Target, a putative transcription factor from Gammaproteobacteria: MVEPEQIKKAFGEVLREERLKAGLSQERLALQCGIDRTFVSMLERGLRQPSLVTLFVVSKELSLSPSELLDQVLADLVNRKALPP

Starting antibody Fv: VH: EVQLQESGPSLVKPSQTLSLTCSVTGDSITSGHLSWIRKFPGNKLEYMGYINQYGITSYHPSLKSRISITRDTSKNQHYLQLSSVTTEDTATYYCANLYRGYWGEGTLVTVSA VL: DIVLTQSPATLSVTPGDSVSLSCRASQSVRNKLHWYQQKSHESPRLLIKYVFILASGIPSRFSGSGSGTDFTLSINSVETEDFGMYFCQQSKAAPATFGGGTKLEIK

The predicted pose of the binder on its target:
Amino acid sequence: MVEPEQIKKAFGEVLREERLKAGLSQERLALQCGIDRTFVSMLERGLRQPSLVTLFVVSKELSLSPSELLDQVLADLVNRKALPP
Amino acid sequence: EVQLQESGPSLVKPSQTLSLTCSVTGDSITSGHLSWIRKFPGNKLEYMGYINQYGITSYHPSLKSRISITRDTSKNQHYLQLSSVTTEDTATYYCANLYRGYWGEGTLVTVSA
Amino acid sequence: DIVLTQSPATLSVTPGDSVSLSCRASQSVRNKLHWYQQKSHESPRLLIKYVFILASGIPSRFSGSGSGTDFTLSINSVETEDFGMYFCQQSKAAPATFGGGTKLEIK
């Protein structure tokens, strides 16, 4: 039902919003997470899908539980009409 | 279980500095955003500001010249200071993690001569 | 600041009634709209986050809807423990702001 591209875009927007709230550059977030800055950029642009491990790592560095980050992704998907409420 | 508890004086005189402590148990203060919110007589809630896990603060523009939010990660506490108080600062003060929905019990601070 | 206007100010109902509470934002908050309940002498309790998502431990009789500037909290079959104040809160723009509240009281 939900298209993979919509999930990647929703995750990317949420990641960017939360990174900016935390006051982090893409480079700083990448360093804290132990991943490449280019990968963070691609995630935020919806060009790559996050693994479950990536979800846990980025949520920790953003002061969120993985479930709290996923709630935001789900809310964004509902907003896009990609997922029913 | 996460618990937040505010503490400090219940009565402050005008022109003094209001100082409150938020003590956190059951989770690390550095694991989330911690905010201060106050409730005025008449049930109006005002967001005052927050501090994040990196120590970055954000304050309500109307309070920016008088407010300071700080923390001590070794004691798992964060602190609110509001300088130059007037009777208009009388309110119940809460600390909270708005992401997770945890709020302290609140503490009434009365500003009176 | 984004102003959140809640209506009605007071809603008097009998247990078992279904009700809707309105929150209108002065500009779009997209999906960054949350609902709190506050009973007398208690701290606020998160009910709904991001318009639709029930917070942990919140009964399914609570639901949320809306987007952009118009939002609704619905309570299907009000129970006696539901009486109290209800606030909406936006987290889209700094500073975060709260609505003025709706008092749900027994008729």

The site is largely helical, with acidic residues (E17, E18, E61, E68, D71), nonpolar patches (L24, L64, A75, V78) and a loop around S63. VH starts against A22, the E61 to L64 stretch and E18, while VL follows the helix from D71 to V78 and reaches E17. Antibody residues are labelled VH or VL and numbered sequentially along each chain; unlabelled residues are the target's. All structures and effects here are computed, and none has been confirmed by experiment.

## Design 1

The mutations are Y to F at VH position 99 and, in VL, N to H at 31, F to Y at 52 and S to G at 91. In terms of predicted binding, they are a step backward from the starting design.

VH F99 keeps L64 but lacks the hydroxyl that hydrogen-bonded to E18 and K21. VL H31 loses the bond to the A75 backbone, and VL Y52 trades P85 for A75. VL G91 gains a backbone bond to K21, which may be too little compensation.

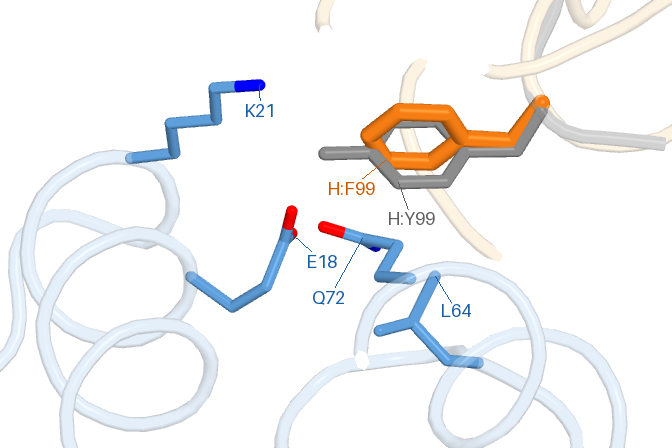
VH Y to F at position 99 near E18, K21 and L64, with the old side chain gray, the new one orange and target residues blue. Throughout, dashed lines are the polar contacts of just the one model drawn; only those that persist from model to model count as bonds in the text.

## Design 2

Changing VL Y to E at position 50 and F to L at 52 makes predicted binding much weaker.

No reliable placement emerges, so only the old contacts can guide interpretation. VL Y50 hydrogen-bonded to Q72 and covered A75, while VL F52 lay against V78 and P85. Removing both rings and adding an acid near D71 plausibly undermines this patch.

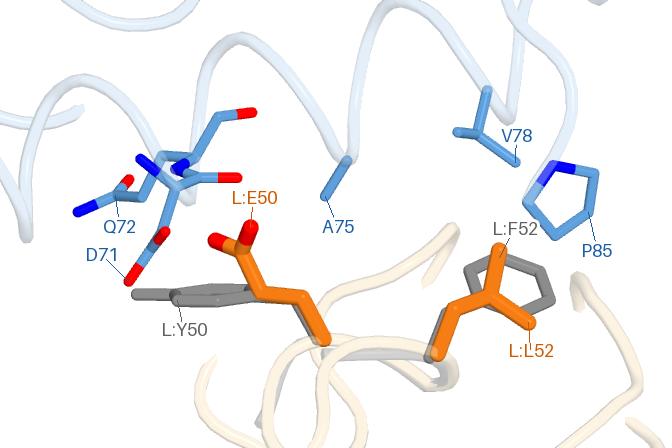
VL Y to E at position 50 and F to L at 52, overlaid on the earlier pose near D71, Q72, A75, V78 and P85.

## Design 3

Looking at VH G to K at position 32, the predicted binding verdict is favorable, and this becomes the current lead.

The glycine only grazed S63, whereas lysine rests against it. Neighboring VH H33 gains contact with S63 and hydrogen bonds to the L62 and S63 backbone, although VH Y54 loses its bond to the E61 side chain. No salt bridge appears, so the benefit probably comes from a closer fit between loops.

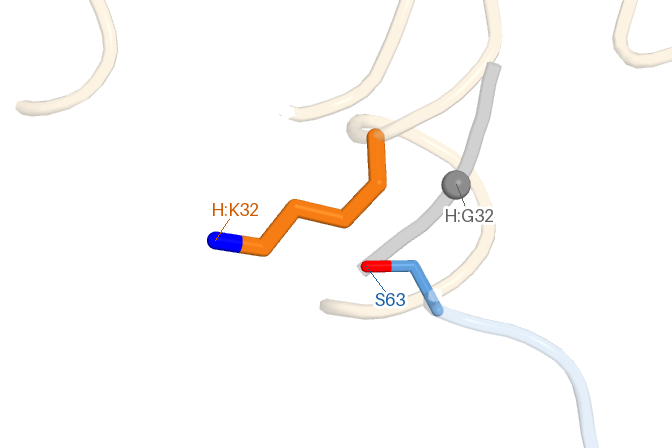
VH G to K at position 32 beside S63.

## Design 4

VH N to H at position 52 plus VL S to I at 91, against the current lead: predicted binding is far worse.

VH H52 still meets A22 but loses the asparagine's hydrogen bond to its backbone. VL I91 gives up a faint contact with K21. The lost bond is a reasonable suspect, though the mutations are not separated.

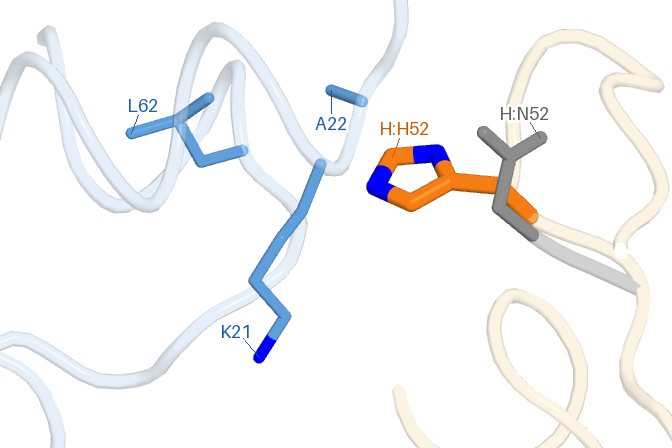
VH N to H at position 52 with K21, A22 and L62.

## Design 5

This design combines VH I to V at position 56 and Y to F at 99 with VL K to L at 32 and F to W at 52. For modelled binding, it is a long step back from the current lead.

The complex is too uncertain to read. The mutations remove the VH Y99 hydroxyl that bonded to E18 and the VL K32 charge that paired with E17, possibly leaving both acids without those partners.

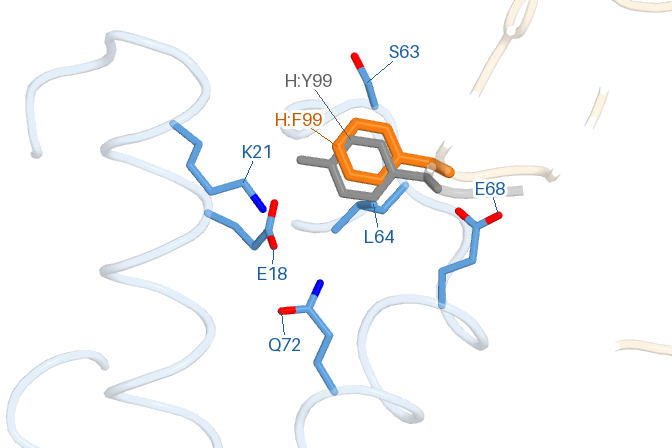
VH Y to F at position 99 near E18, K21, L64 and E68.

## Design 6

VL I to M at position 53 makes predicted binding weaker than the current lead's.

Isoleucine sat against D71, and the longer methionine also reaches L74 and A75. The contacts do not explain the decline: touching more of the target need not mean fitting it better.

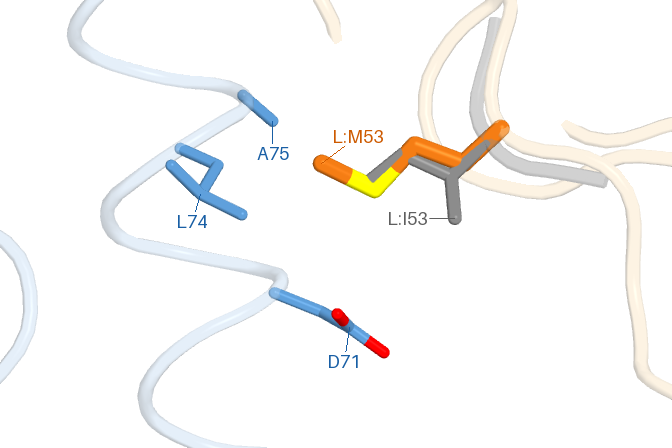
VL I to M at position 53 with D71, L74 and A75.

## Design 7

For VH I to V at position 56, the computed verdict on binding is neutral, and the current lead stays.

Isoleucine brushed A22 and G23, while valine brushes only A22. At this edge of the interface, one methyl group appears to matter little.

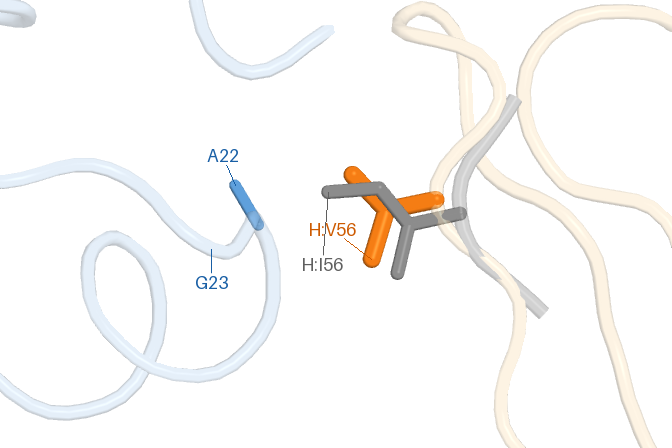
VH I to V at position 56 beside A22 and G23.

## Design 8

VH Y to F at position 50 and Y to P at 99, with VL R to E at 30 and I to F at 53, versus the current lead: predicted binding is much worse.

VL R30 formed salt bridges with E17 and D76; glutamate instead puts like charge near E17. VH P99 loses the E18 bond, and VH H33 releases the L62 and S63 backbone. VL F53 shifts from D71 to L74 and A75, and VH Y54 regains the E61 side chain, but the polar losses probably dominate.

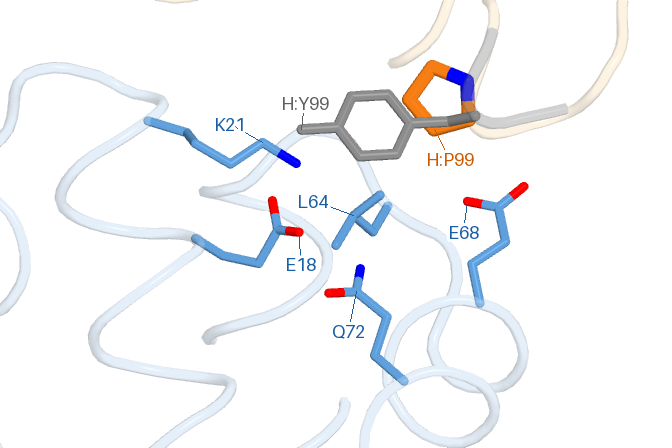
VH Y to P at position 99 near E18, K21 and L64.

## Design 9

In terms of predicted binding, VH I to L at position 29 with I to V at 56 improves on the current lead. Both are carried forward.

Leucine, branching farther from the backbone, keeps S63 and adds S65. VH V56 remains peripheral and was neutral alone in design 7, so the leucine likely supplies the gain.

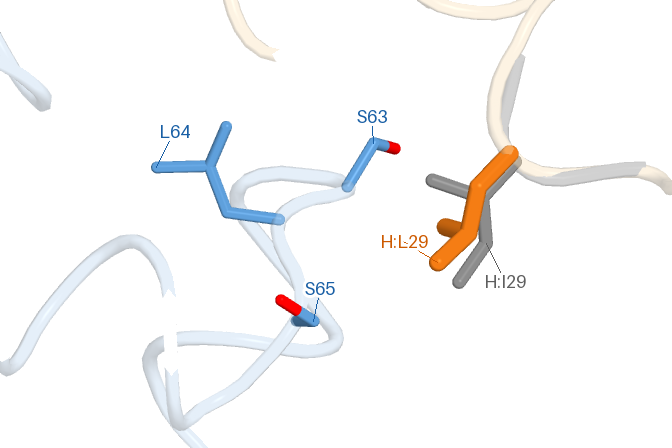
VH I to L at position 29 with S63, L64 and S65.

## Design 10

VH H to L at position 33, Q to F at 53 and Y to S at 54, together with VL R to H at 30, make expected binding far weaker.

The antibody finds no dependable position. The replaced VH residues hydrogen-bonded along the E61 to S63 backbone, which leucine and phenylalanine side chains cannot do, and VH Y54 also covered L24. The VL arginine that paired with E17 and D76 goes too, so blame cannot be narrowed.

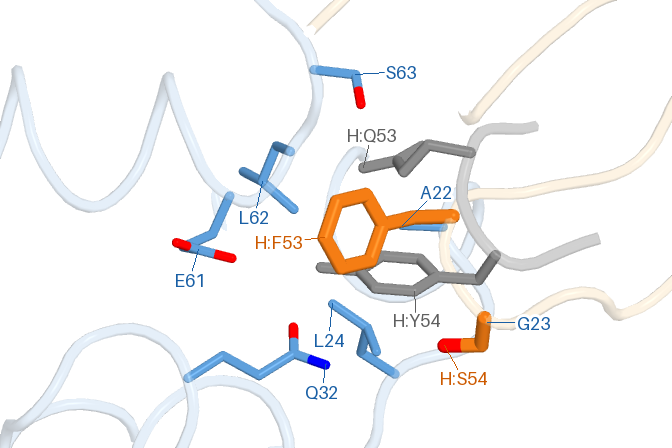
VH Q to F at position 53 and Y to S at 54 near L24, E61 and S63.

## Design 11

Looking at VH Y to S at position 50 and N to H at 52, with VL K to D at 49 and Y to H at 50, the predicted verdict is strongly unfavorable.

The binding geometry is unresolved. VL K49 formed a salt bridge with D71, which aspartate would be expected to repel. The residues that bonded to A22 (VH N52) and Q72 (VL Y50) are also replaced.

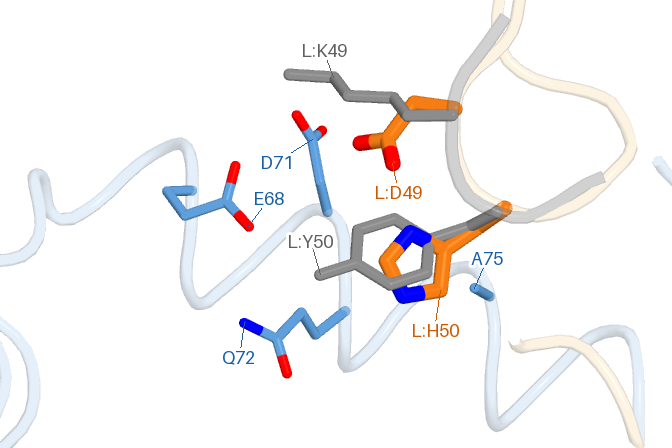
VL K to D at position 49 and Y to H at 50, overlaid on the earlier pose near D71, Q72 and A75.

## Design 12

VH Y to D at position 54 and Y to L at 99, plus VL N to S at 31 and F to S at 52, against the current lead: modelled binding is far worse.

Again no trustworthy arrangement results. The rings that covered L24, L64 and V78 are gone, as is the asparagine that bonded to A75. VH D54 may also sit poorly near acidic E61.

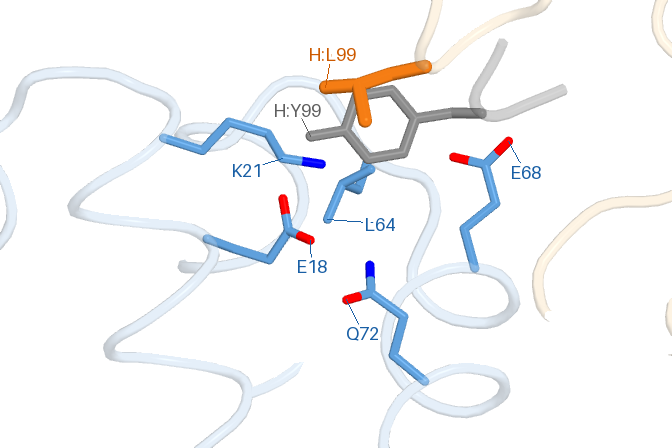
VH Y to L at position 99 near E18, K21 and L64.

## Design 13

In VL, the mutations are V to I at position 29, V to A at 51, I to M at 53 and K to D at 92. For predicted binding, the set is an advance and becomes the current lead.

Only VL M53 consistently touches the target, adding L74 and A75 as it did in the weaker design 6. Its companions may act indirectly by adjusting the loops. VL R30 trades D76 for contact with N79, VL N31 leaves N79, and VL Y50 loses its Q72 bond. These contacts do not explain the gain.

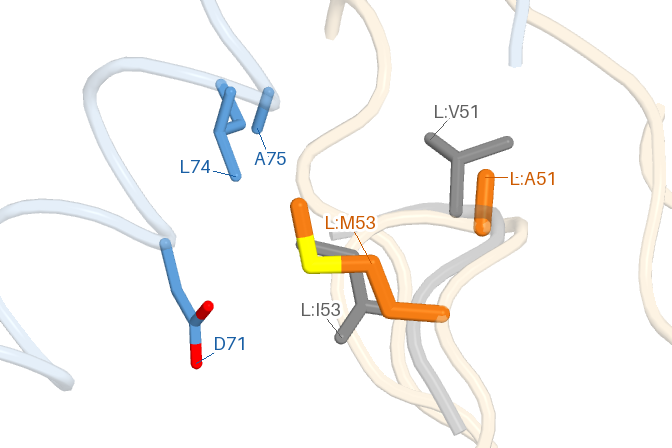
VL I to M at position 53 and V to A at 51 with D71, L74 and A75.

## Design 14

VH Y to K at position 50, Y to W at 54 and Y to N at 99, with VL N to S at 31, make computed binding much weaker.

Each loses hydrogen bonding: VH 50 to the K21 backbone, VH 54 to Q32 and the E61 backbone, VH 99 to E18, and VL 31 to the A75 backbone. VH W54 still covers L24 and Q32, suggesting that bulk cannot offset this many polar losses.

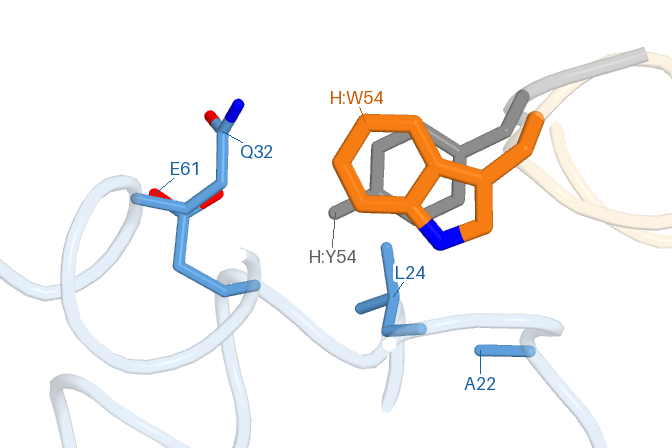
VH Y to W at position 54 with L24, Q32 and E61.

## Design 15

For VH S to A at position 31 and Q to G at 53, the predicted binding verdict is neutral, so neither is kept.

VH 31 has no lasting target contact either way. VH G53 gives up hydrogen bonds to S63 and the E61 backbone at no evident net cost, perhaps because neighbors hold the same stretch.

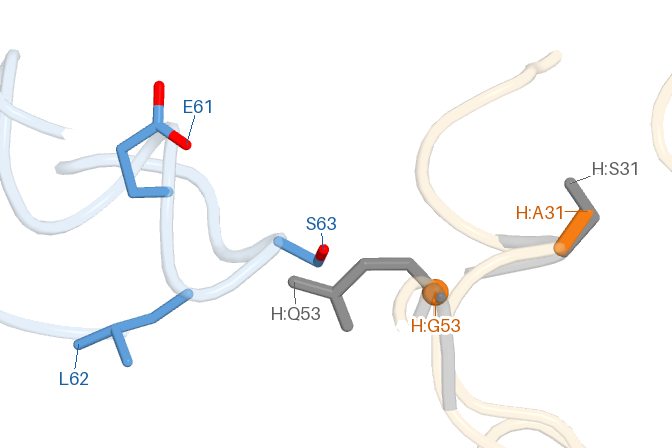
VH Q to G at position 53 and S to A at 31 near E61, L62 and S63.

## Design 16

VH H to N at position 33 and Q to G at 53, plus VL L to R at 54 and A to G at 93, versus the current lead: predicted binding is equivalent, and the lead is unchanged.

VH G53 again loses its contacts. VH N33 drops L62 but keeps the S63 backbone bond, which may suffice. Neither VL position holds the target.

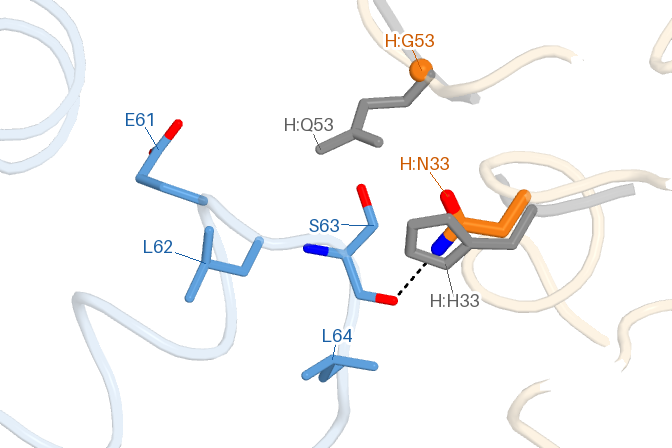
VH H to N at position 33 and Q to G at 53 near E61, L62 and S63.

## What the predictions favor

Design 13 is the best overall, with a confidently modelled interface and far better predicted binding than the start. It carries VH L29, K32 and V56 with VL I29, A51, M53 and D92.

Final sequence: VH: EVQLQESGPSLVKPSQTLSLTCSVTGDSLTSKHLSWIRKFPGNKLEYMGYINQYGVTSYHPSLKSRISITRDTSKNQHYLQLSSVTTEDTATYYCANLYRGYWGEGTLVTVSA VL: DIVLTQSPATLSVTPGDSVSLSCRASQSIRNKLHWYQQKSHESPRLLIKYAFMLASGIPSRFSGSGSGTDFTLSINSVETEDFGMYFCQQSDAAPATFGGGTKLEIK

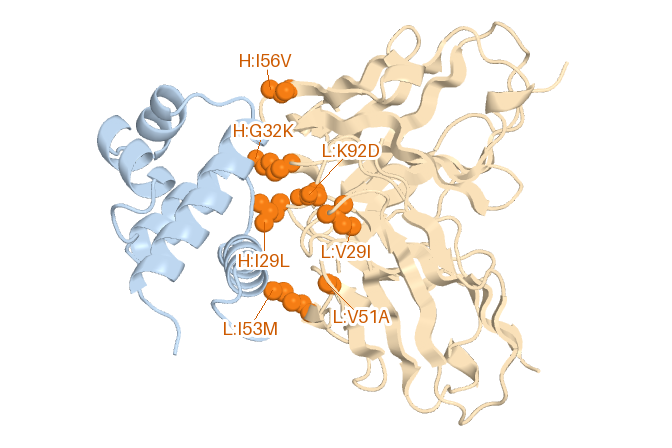
The final complex, with target pale blue, antibody pale orange and side chains that differ from the start as orange spheres.

The clearest predicted gains lie at the S63 loop: lysine at VH 32 and leucine at VH 29, beside a hydrogen-bond donor at VH 33. VH 53 and 56 tolerate smaller residues.

Evidence elsewhere comes mostly from grouped mutations. The predictions favor tyrosines at VH 54 (L24, Q32, E61) and VH 99 (E18, L64), and asparagines at VH 52 and VL 31 for the A22 and A75 backbone. They favor positive charge at VL 30 and 32 for E17, VL 49 for D71 and VH 100 for E68, with aromatic rings at VL 50 and 52 along Q72 to V78. Methionine at VL 53 is favored only alongside its companion mutations.

The changes to avoid, by these predictions, are placing acids opposite E17 or D71, removing the VH 99 hydroxyl, and stripping several rings or hydrogen bonds at once.